Nanobody variants against a nuclear transport factor 2 family protein

The target is a nuclear transport factor 2 family protein from Alphaproteobacteria.

Target sequence: MRGFSGDLADRIAIRERIEAYNDAVFRKDAEDWAECWAQDAQWQVGDHAASGREAIRDLWVRLMAGFDAASMYVNHGALAIDGDHADSRCYMLEMLKGADGSERLVSGQYDDMLRRDTDGIWRFTARRYTVLQVR

Starting nanobody, numbered sequentially rather than by an antibody scheme: QVQLVESGGGLVQAGGSLRLSCAASGFTEGIVFMAWYRQAPGKQRELVAAIFIFDLTYYADFVKGRFTISRGNAKNTVYLQMNSLSVEDTAVYYCATRVLRDPRSIYDYWGQGTQVTVSS

In silico complex, binder last:
Amino acid sequence: MRGFSGDLADRIAIRERIEAYNDAVFRKDAEDWAECWAQDAQWQVGDHAASGREAIRDLWVRLMAGFDAASMYVNHGALAIDGDHADSRCYMLEMLKGADGSERLVSGQYDDMLRRDTDGIWRFTARRYTVLQVR
Amino acid sequence: QVQLVESGGGLVQAGGSLRLSCAASGFTEGIVFMAWYRQAPGKQRELVAAIFIFDLTYYADFVKGRFTISRGNAKNTVYLQMNSLSVEDTAVYYCATRVLRDPRSIYDYWGQGTQVTVSS
């Protein structure tokens, strides 16, 4: 998948969805973060998976309990929109201050599927996170 | 409600190896990370290595590739393989964990510590 295609308003809405996800990470806002996901969504990070918004929120809250601070910066790599469905690839740089006293940088990739729900809002139906580098 | 049992400490000659183990029991479903800290006499406790729930690992700079943290098959046991030990590694080594019980209840637990003594 290469480049960005689809209606301009939908492309902007999807980019803003990705940015809202990252903004909720900065604020540790589990409710705003969970609203980025469809009710039937799937999240995969390494060997861990969660299905459904509630389970995804619970896993994220557990992960975030290990960090005093987390920053997440995104570079959007590609987007393909087909009607009410979209595929996206983006790259993340995470700055993590662990509650254990650790500090590190994590470079990652999200491979995403999104849907425009009946309320007109684009939400993630699937996100797969792959770690690229750790420093 | 979570108990940590450390083992594997002892006396070793410089250049030698030891493998520390930490087994967690009790409410292990909420474990967020498991970590090894050390404290030499007269010094502050310092982080050595940690492993988080997605197997994201951390090593302090002084480790310099000599130590490896790993998770056992049951996921509630962690190991610290320590190679190329020197006198400066002499310390009490503590296992620690963070546990999430509900969205806002976070608890930290510590083991009793195991002595590592490296002789020249």

Every structure and binding outcome here is a prediction from a modelled interface, not a measurement.

Q: May I ask whether P103R is bad news for binding?

A: Yes, it is predicted to be very bad news. The binder's Pro103, in CDR3, only grazes target Val61, yet with arginine there the nanobody cannot be placed reliably. So slight a contact does not explain the loss. The starting sequence remains the working design.

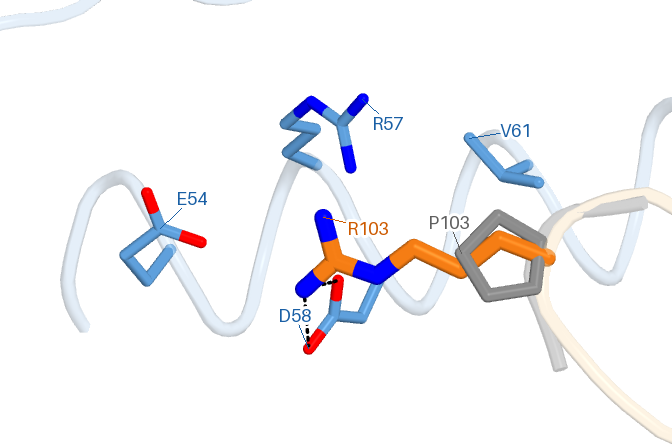
P103R near target Glu54, Arg57, Asp58 and Val61, with the old side chain gray, the new one orange and target residues blue. Each close-up shows one of several predicted models, with close polar atoms joined by dashes; the text counts only contacts that most of the models share.

Q: Would F33S hurt how this binder sticks to the target?

A: Yes, it is predicted to hurt badly. Phe33 in CDR1 rests against the target's loop residues Ala99 and Asp100. Serine is probably too small to cover that surface, and no dependable complex emerges.

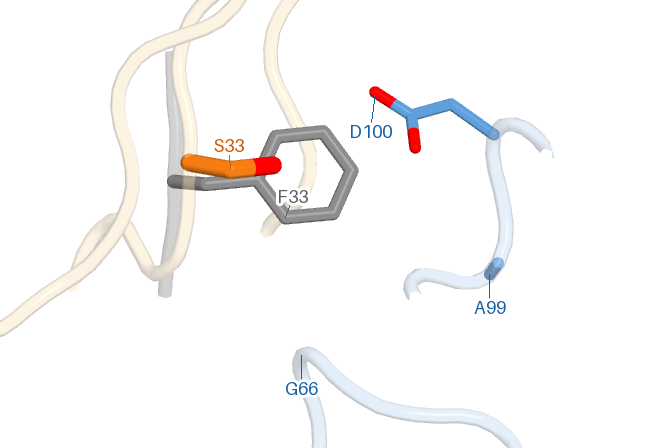
F33S beside target Gly66, Ala99 and Asp100.

Q: Could you help me understand the effect of F54W on recognition of the target?

A: Predicted recognition suffers greatly. Phe54 in CDR2 sits in a largely hydrophobic patch formed by target Val45, His48, Leu59 and Leu63. Tryptophan leaves the binding mode uncertain, which suggests that the patch needs a particular shape and not just any aromatic ring.

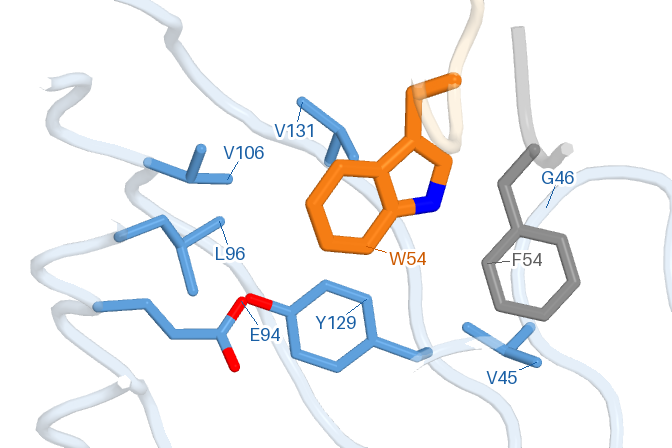
F54W with target residues including Val45, Leu96, Tyr129 and Val131.

Q: Is the F33R variant a stronger binder than the working design?

A: No, it is predicted to be far weaker. Arginine might seem a natural partner for target Asp100, but it replaces the ring lying against that residue and Ala99, and no convincing arrangement results. Flat packing may matter more here than opposite charge.

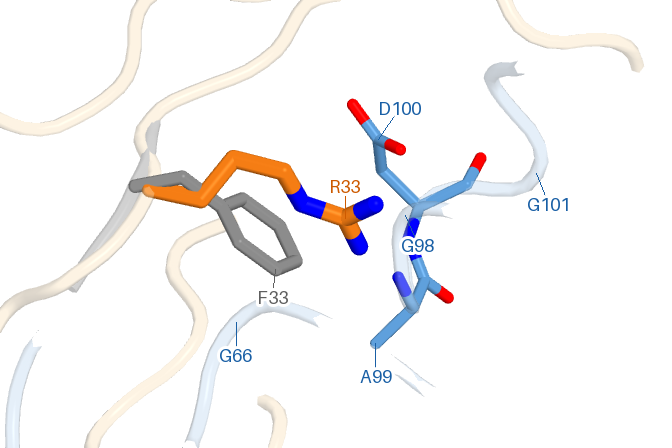
F33R laid onto the working design's pose, near target Ala99, Asp100 and Gly101.

Q: For the L56F variant, in which direction does binding change, if at all?

A: Upward: predicted binding improves. Leu56 in CDR2 touches target Arg104 and Val134, whereas phenylalanine meets Val45 and Leu63, the patch already used by the binder's Phe54. The two rings plausibly bury this nonpolar surface more fully together. Elsewhere, the binder's Val32 gains contact with target Arg62, its Tyr37 settles against target Asp100, and its Phe54 makes a backbone hydrogen bond to target His48. L56F joins the working design.

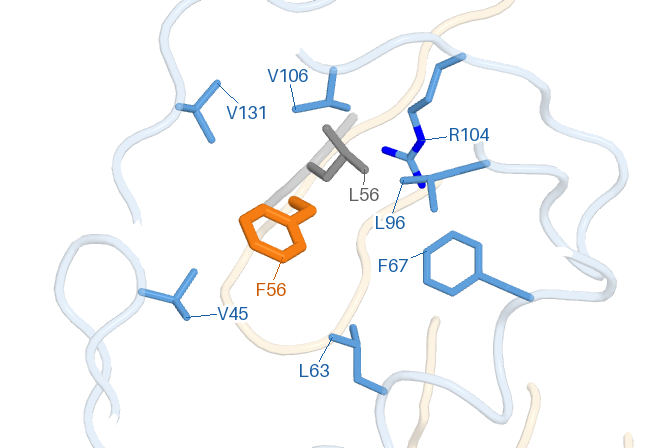
L56F among target Val45, Leu63, Arg104 and Val131.

Q: True or false: the R98L variant would outperform the working design.

A: False, it is expected to fall far short. Arg98 in CDR3 hydrogen-bonds to the backbone of target Ala65, in a helix, and leans on target Ala99, in a loop. Leucine is shorter and its side chain cannot donate that bond, which may be why the modelled nanobody finds no definite position.

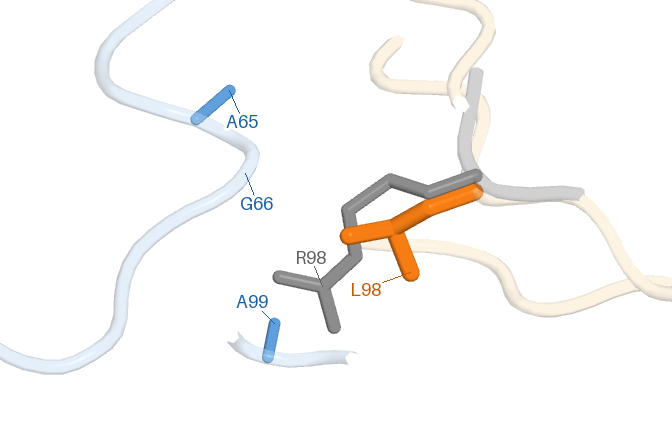
R98L laid onto the working design's pose, with target Ala65, Gly66 and Ala99.

Q: If you don't mind my asking, is F54R+Y58D bad news for binding?

A: Yes, the prediction is much worse. In CDR2, Phe54 nestles among target Trp43, Val45, His48, Leu59 and Leu63, while the binder's Tyr58 lies against target Ser102 and Arg104. Both rings become charged groups, which are costly to bury, and no trustworthy complex is obtained. This design cannot separate their effects.

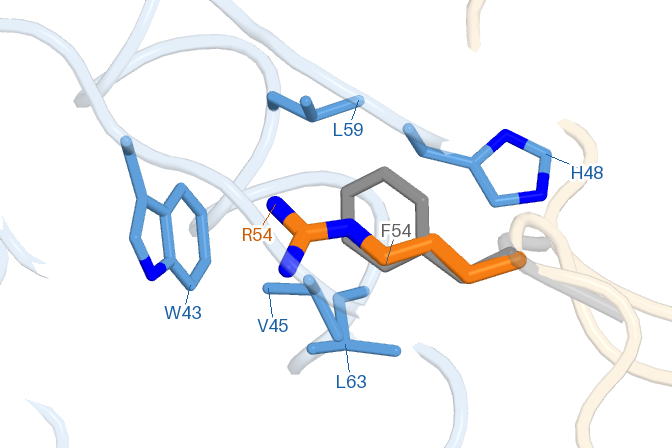
F54R laid onto the working design's pose, among target Trp43, Val45, His48, Leu59 and Leu63.

Q: Would Y58L hurt the binder's hold on the target?

A: Yes, a large loss is predicted, with the nanobody's placement left in doubt. The binder's Tyr58 offers a broad, flat face to target Ser102 and Arg104. Branched, wholly nonpolar leucine is probably a poor substitute against these polar neighbours.

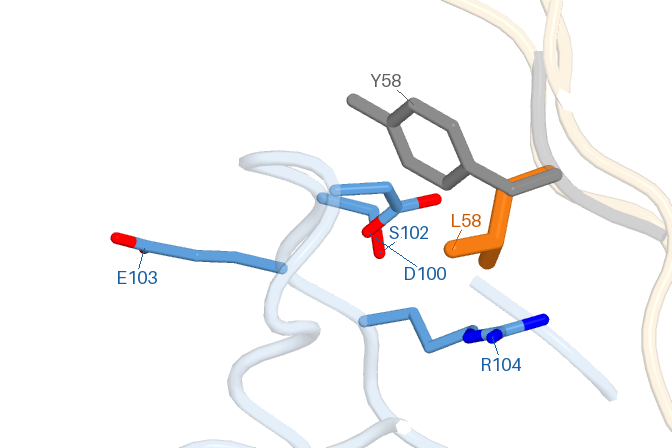
Y58L laid onto the working design's pose, beside target Ser102, Glu103 and Arg104.

Q: What effect does V32T have on how well the binder recognises the target?

A: Recognition is predicted to suffer sharply. Val32 in CDR1 contacts Arg62 and Ala65 on the target's helix. Threonine has nearly the same shape but swaps a methyl for a hydroxyl, and it yields no reliable complex. The added polarity is the likely cause.

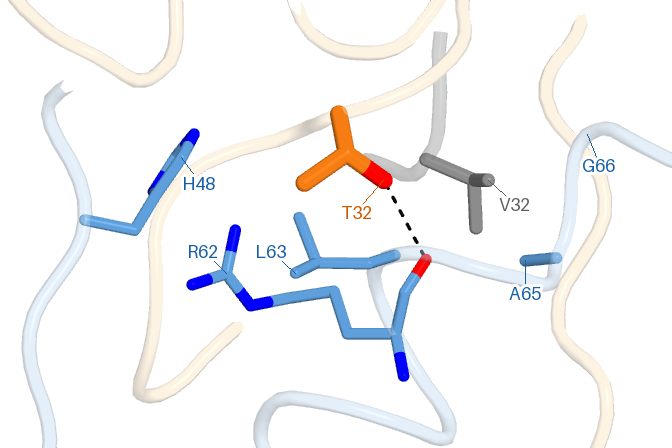
V32T near target Arg62, Leu63, Ala65 and Gly66.

Q: Does the I31Y variant bind more strongly than the working design?

A: No, its computed binding is much weaker, and its orientation is uncertain. Ile31 in CDR1 hydrogen-bonds to target Arg62 through its backbone. Tyrosine could in principle do the same, so the contacts do not explain this result.

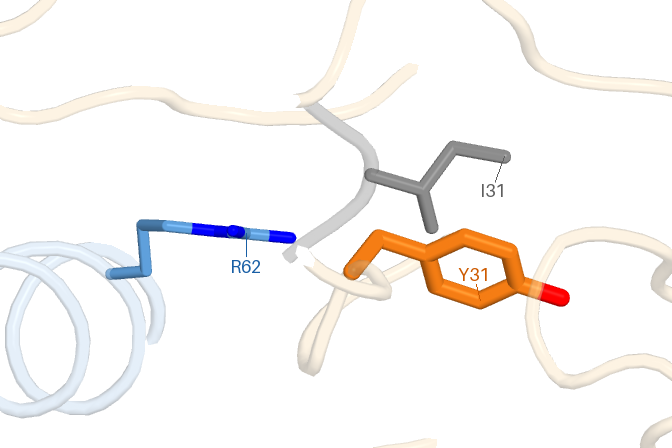
I31Y beside target Arg62.

Q: For D55S+T57E, what is the direction of any change in binding?

A: Downward: predicted binding deteriorates steeply. In CDR2, Asp55 only brushes target His48, and Thr57 makes a backbone hydrogen bond to target Arg104. Moving the negative charge toward that arginine looks attractive, yet no clear binding mode remains. Either mutation could be responsible.

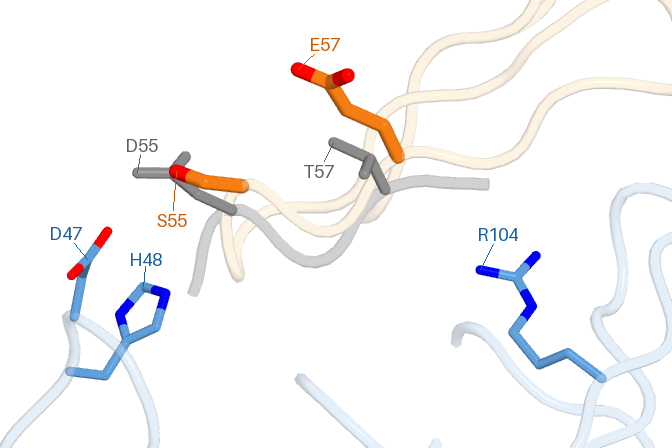
D55S+T57E with target Asp47, His48 and Arg104.

Q: True or false: P103F would beat the working design at binding the target.

A: True, it is predicted to do better. The binder's Pro103 has no steady partner in the working design, while phenylalanine reaches Asp58 on the target's helix. The added contact may account for the gain, as may freeing CDR3 from proline's backbone constraint. P103F is carried forward alongside L56F.

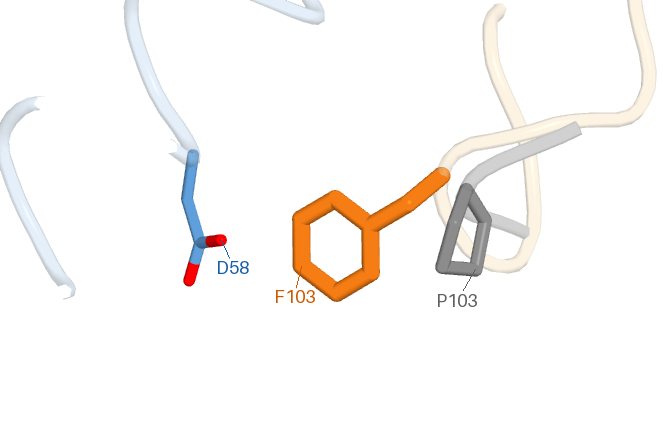
P103F beside target Asp58.

Q: I would like to ask whether F52Q+F103Q is bad news for binding.

A: No, the prediction is good news. Phe52 in CDR2 presses against target Gly66, Phe67 and Asp100, whereas glutamine only skims Leu63, Phe67, Asp100 and Arg104. The binder's Gln103 keeps the contact with target Asp58, so that contact needs no ring. The binder's Ala50 now meets target Asp100, and its Phe56 reaches target Val131, perhaps because a slimmer residue 52 lets CDR2 settle closer. Neither mutation can be credited alone, and both enter the working design.

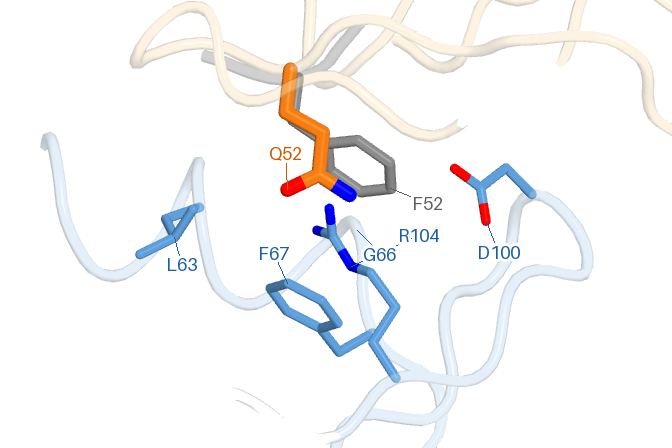
F52Q among target Leu63, Gly66, Phe67, Asp100 and Arg104.

Q: Would F54Q hurt how the nanobody sticks?

A: Yes, it is expected to hurt a great deal. Glutamine still touches target His48 and Leu63 and makes a backbone hydrogen bond to His48, but gives up Trp43, Val45 and Leu59. The binder's Asp55 also loses its hydrogen bond to target His48, and its Phe56 leaves target Val45 and Val131. The ring at position 54 thus appears both to fill the hydrophobic patch and to position its neighbours.

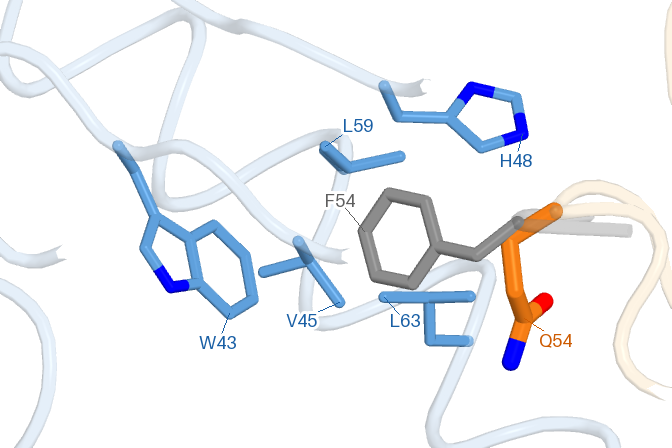
F54Q among target Trp43, Val45, His48, Leu59 and Leu63.

Q: I wonder if you could explain how F33R+Y58S affects recognition.

A: Modelled recognition suffers heavily. The binder's Arg33 trades packing against target Ala99 and Asp100 for a salt bridge to Asp100, and its Arg98 gains another with target Asp68. However, its Ser58 scarcely reaches target Ser102 and loses Arg104. The hydrogen bonds from binder Ile31 to target Arg62 and from binder Tyr37 to the target's Asp100 backbone disappear, as does binder Leu47's contact with target Gly101. The salt bridges apparently cannot repay these combined losses.

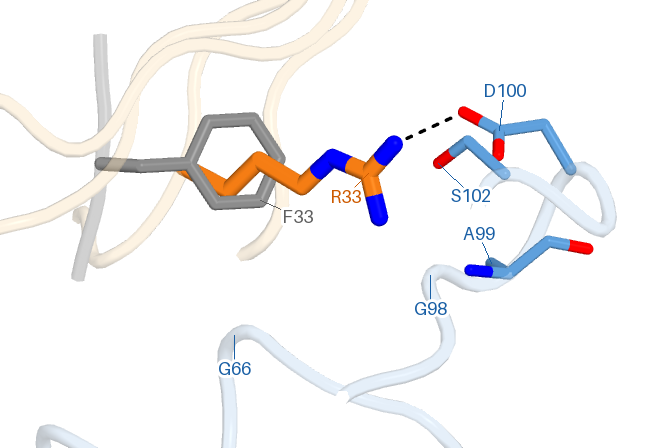
F33R near target Gly66, Ala99, Asp100 and Ser102.

Q: Is the V32E variant a stronger binder than the working design?

A: No, it is predicted to be much weaker. The binder's Val32 rests on target Ala65, while glutamate hydrogen-bonds to His48 and touches Leu63, and the nanobody shifts. Its Ile53 picks up target Phe67, and its Phe54 picks up target Gly46 and Tyr129. But its Ile31 and Tyr37 lose their hydrogen bonds, and its Leu47 parts from target Gly101. As with threonine, a polar group seems ill suited to this position.

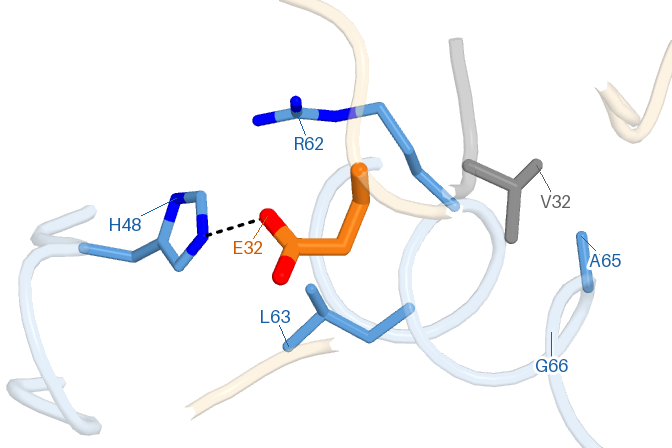
V32E with target His48, Arg62, Leu63 and Ala65.

Q: Which way, if either, does binding move with Q52W+Y58L?

A: Downward, by a large predicted margin, with no credible bound arrangement. Tryptophan may crowd the space where the binder's Gln52 lightly meets target Leu63, Phe67, Asp100 and Arg104. Yet Y58L, which removes the ring against target Ser102 and Arg104, already fares badly alone, so tryptophan's share is unknown.

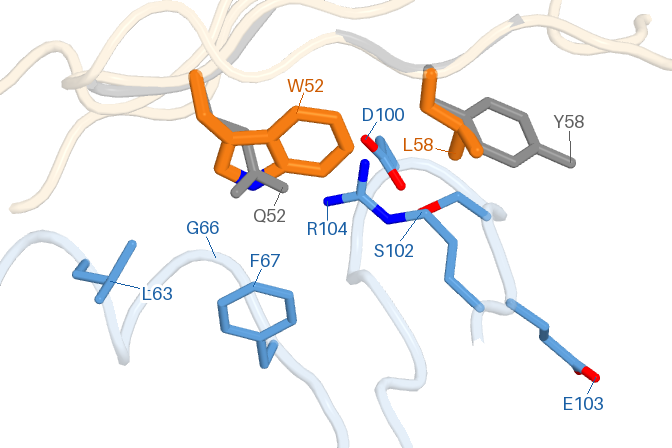
Q52W+Y58L laid onto the working design's pose, near target Phe67, Asp100, Ser102 and Arg104.

Q: True or false: F33R alone would outperform the present working design.

A: False, it is predicted to underperform severely. Arginine makes only glancing contact with target Gly66, Asp100 and Ser102, in place of the ring's packing against Ala99 and Asp100. The binder's Gln52 gains target Gly66, and its Arg98 forms a salt bridge with target Asp68. Meanwhile, framework Tyr37 loses its bond to the target's Asp100 backbone, and framework Leu47 leaves target Gly101 and Ser102. Phe33 probably helps seat this target loop against the nanobody's framework.

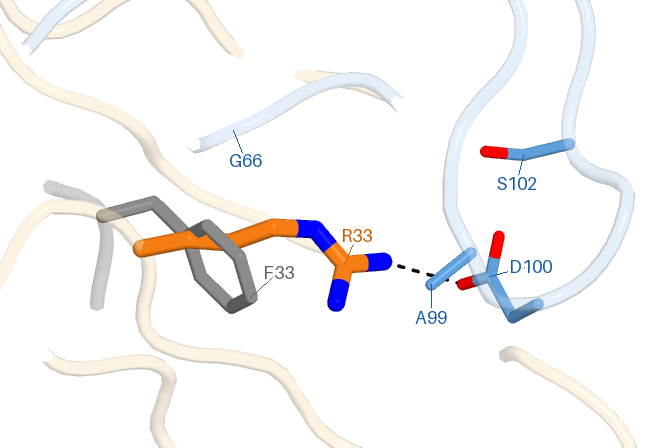
F33R beside target Gly66, Ala99, Asp100 and Ser102.

The best design overall carries F52Q+L56F+P103Q relative to the start. It is predicted to bind far better, and its interface is modelled with confidence.

Final sequence: QVQLVESGGGLVQAGGSLRLSCAASGFTEGIVFMAWYRQAPGKQRELVAAIQIFDFTYYADFVKGRFTISRGNAKNTVYLQMNSLSVEDTAVYYCATRVLRDQRSIYDYWGQGTQVTVSS

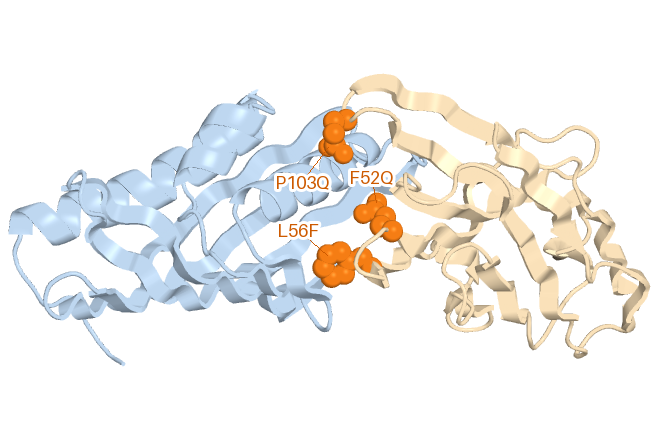
The whole final complex, with the target pale blue, the binder pale orange and the side chains that differ from the start as orange spheres.

Against this target, the predictions favor phenylalanine at binder positions 54 and 56, covering the hydrophobic surface of target Trp43, Val45, Leu59, Leu63 and Val131. They also favor the binder's aromatic Phe33 and Tyr58 along the target stretch from Ala99 to Arg104, supported by framework Tyr37 and Leu47. Facing the target's helix, they favor a small nonpolar Val32, a hydrogen-bonding Arg98 and intact backbone bonds from CDR1 to target Arg62. Binder position 103 does well with an uncharged side chain that reaches target Asp58, and position 52 accepts glutamine, at least alongside Gln103.

The predictions argue against polar or oversized residues at binder position 54, polar ones at 32, loss of the rings at 33 and 58, tyrosine at 31, leucine at 98, arginine at 103 and the D55S+T57E pair. They consistently favor keeping well-fitted packing over trading it for a new charge, even when the target offers an opposite charge nearby.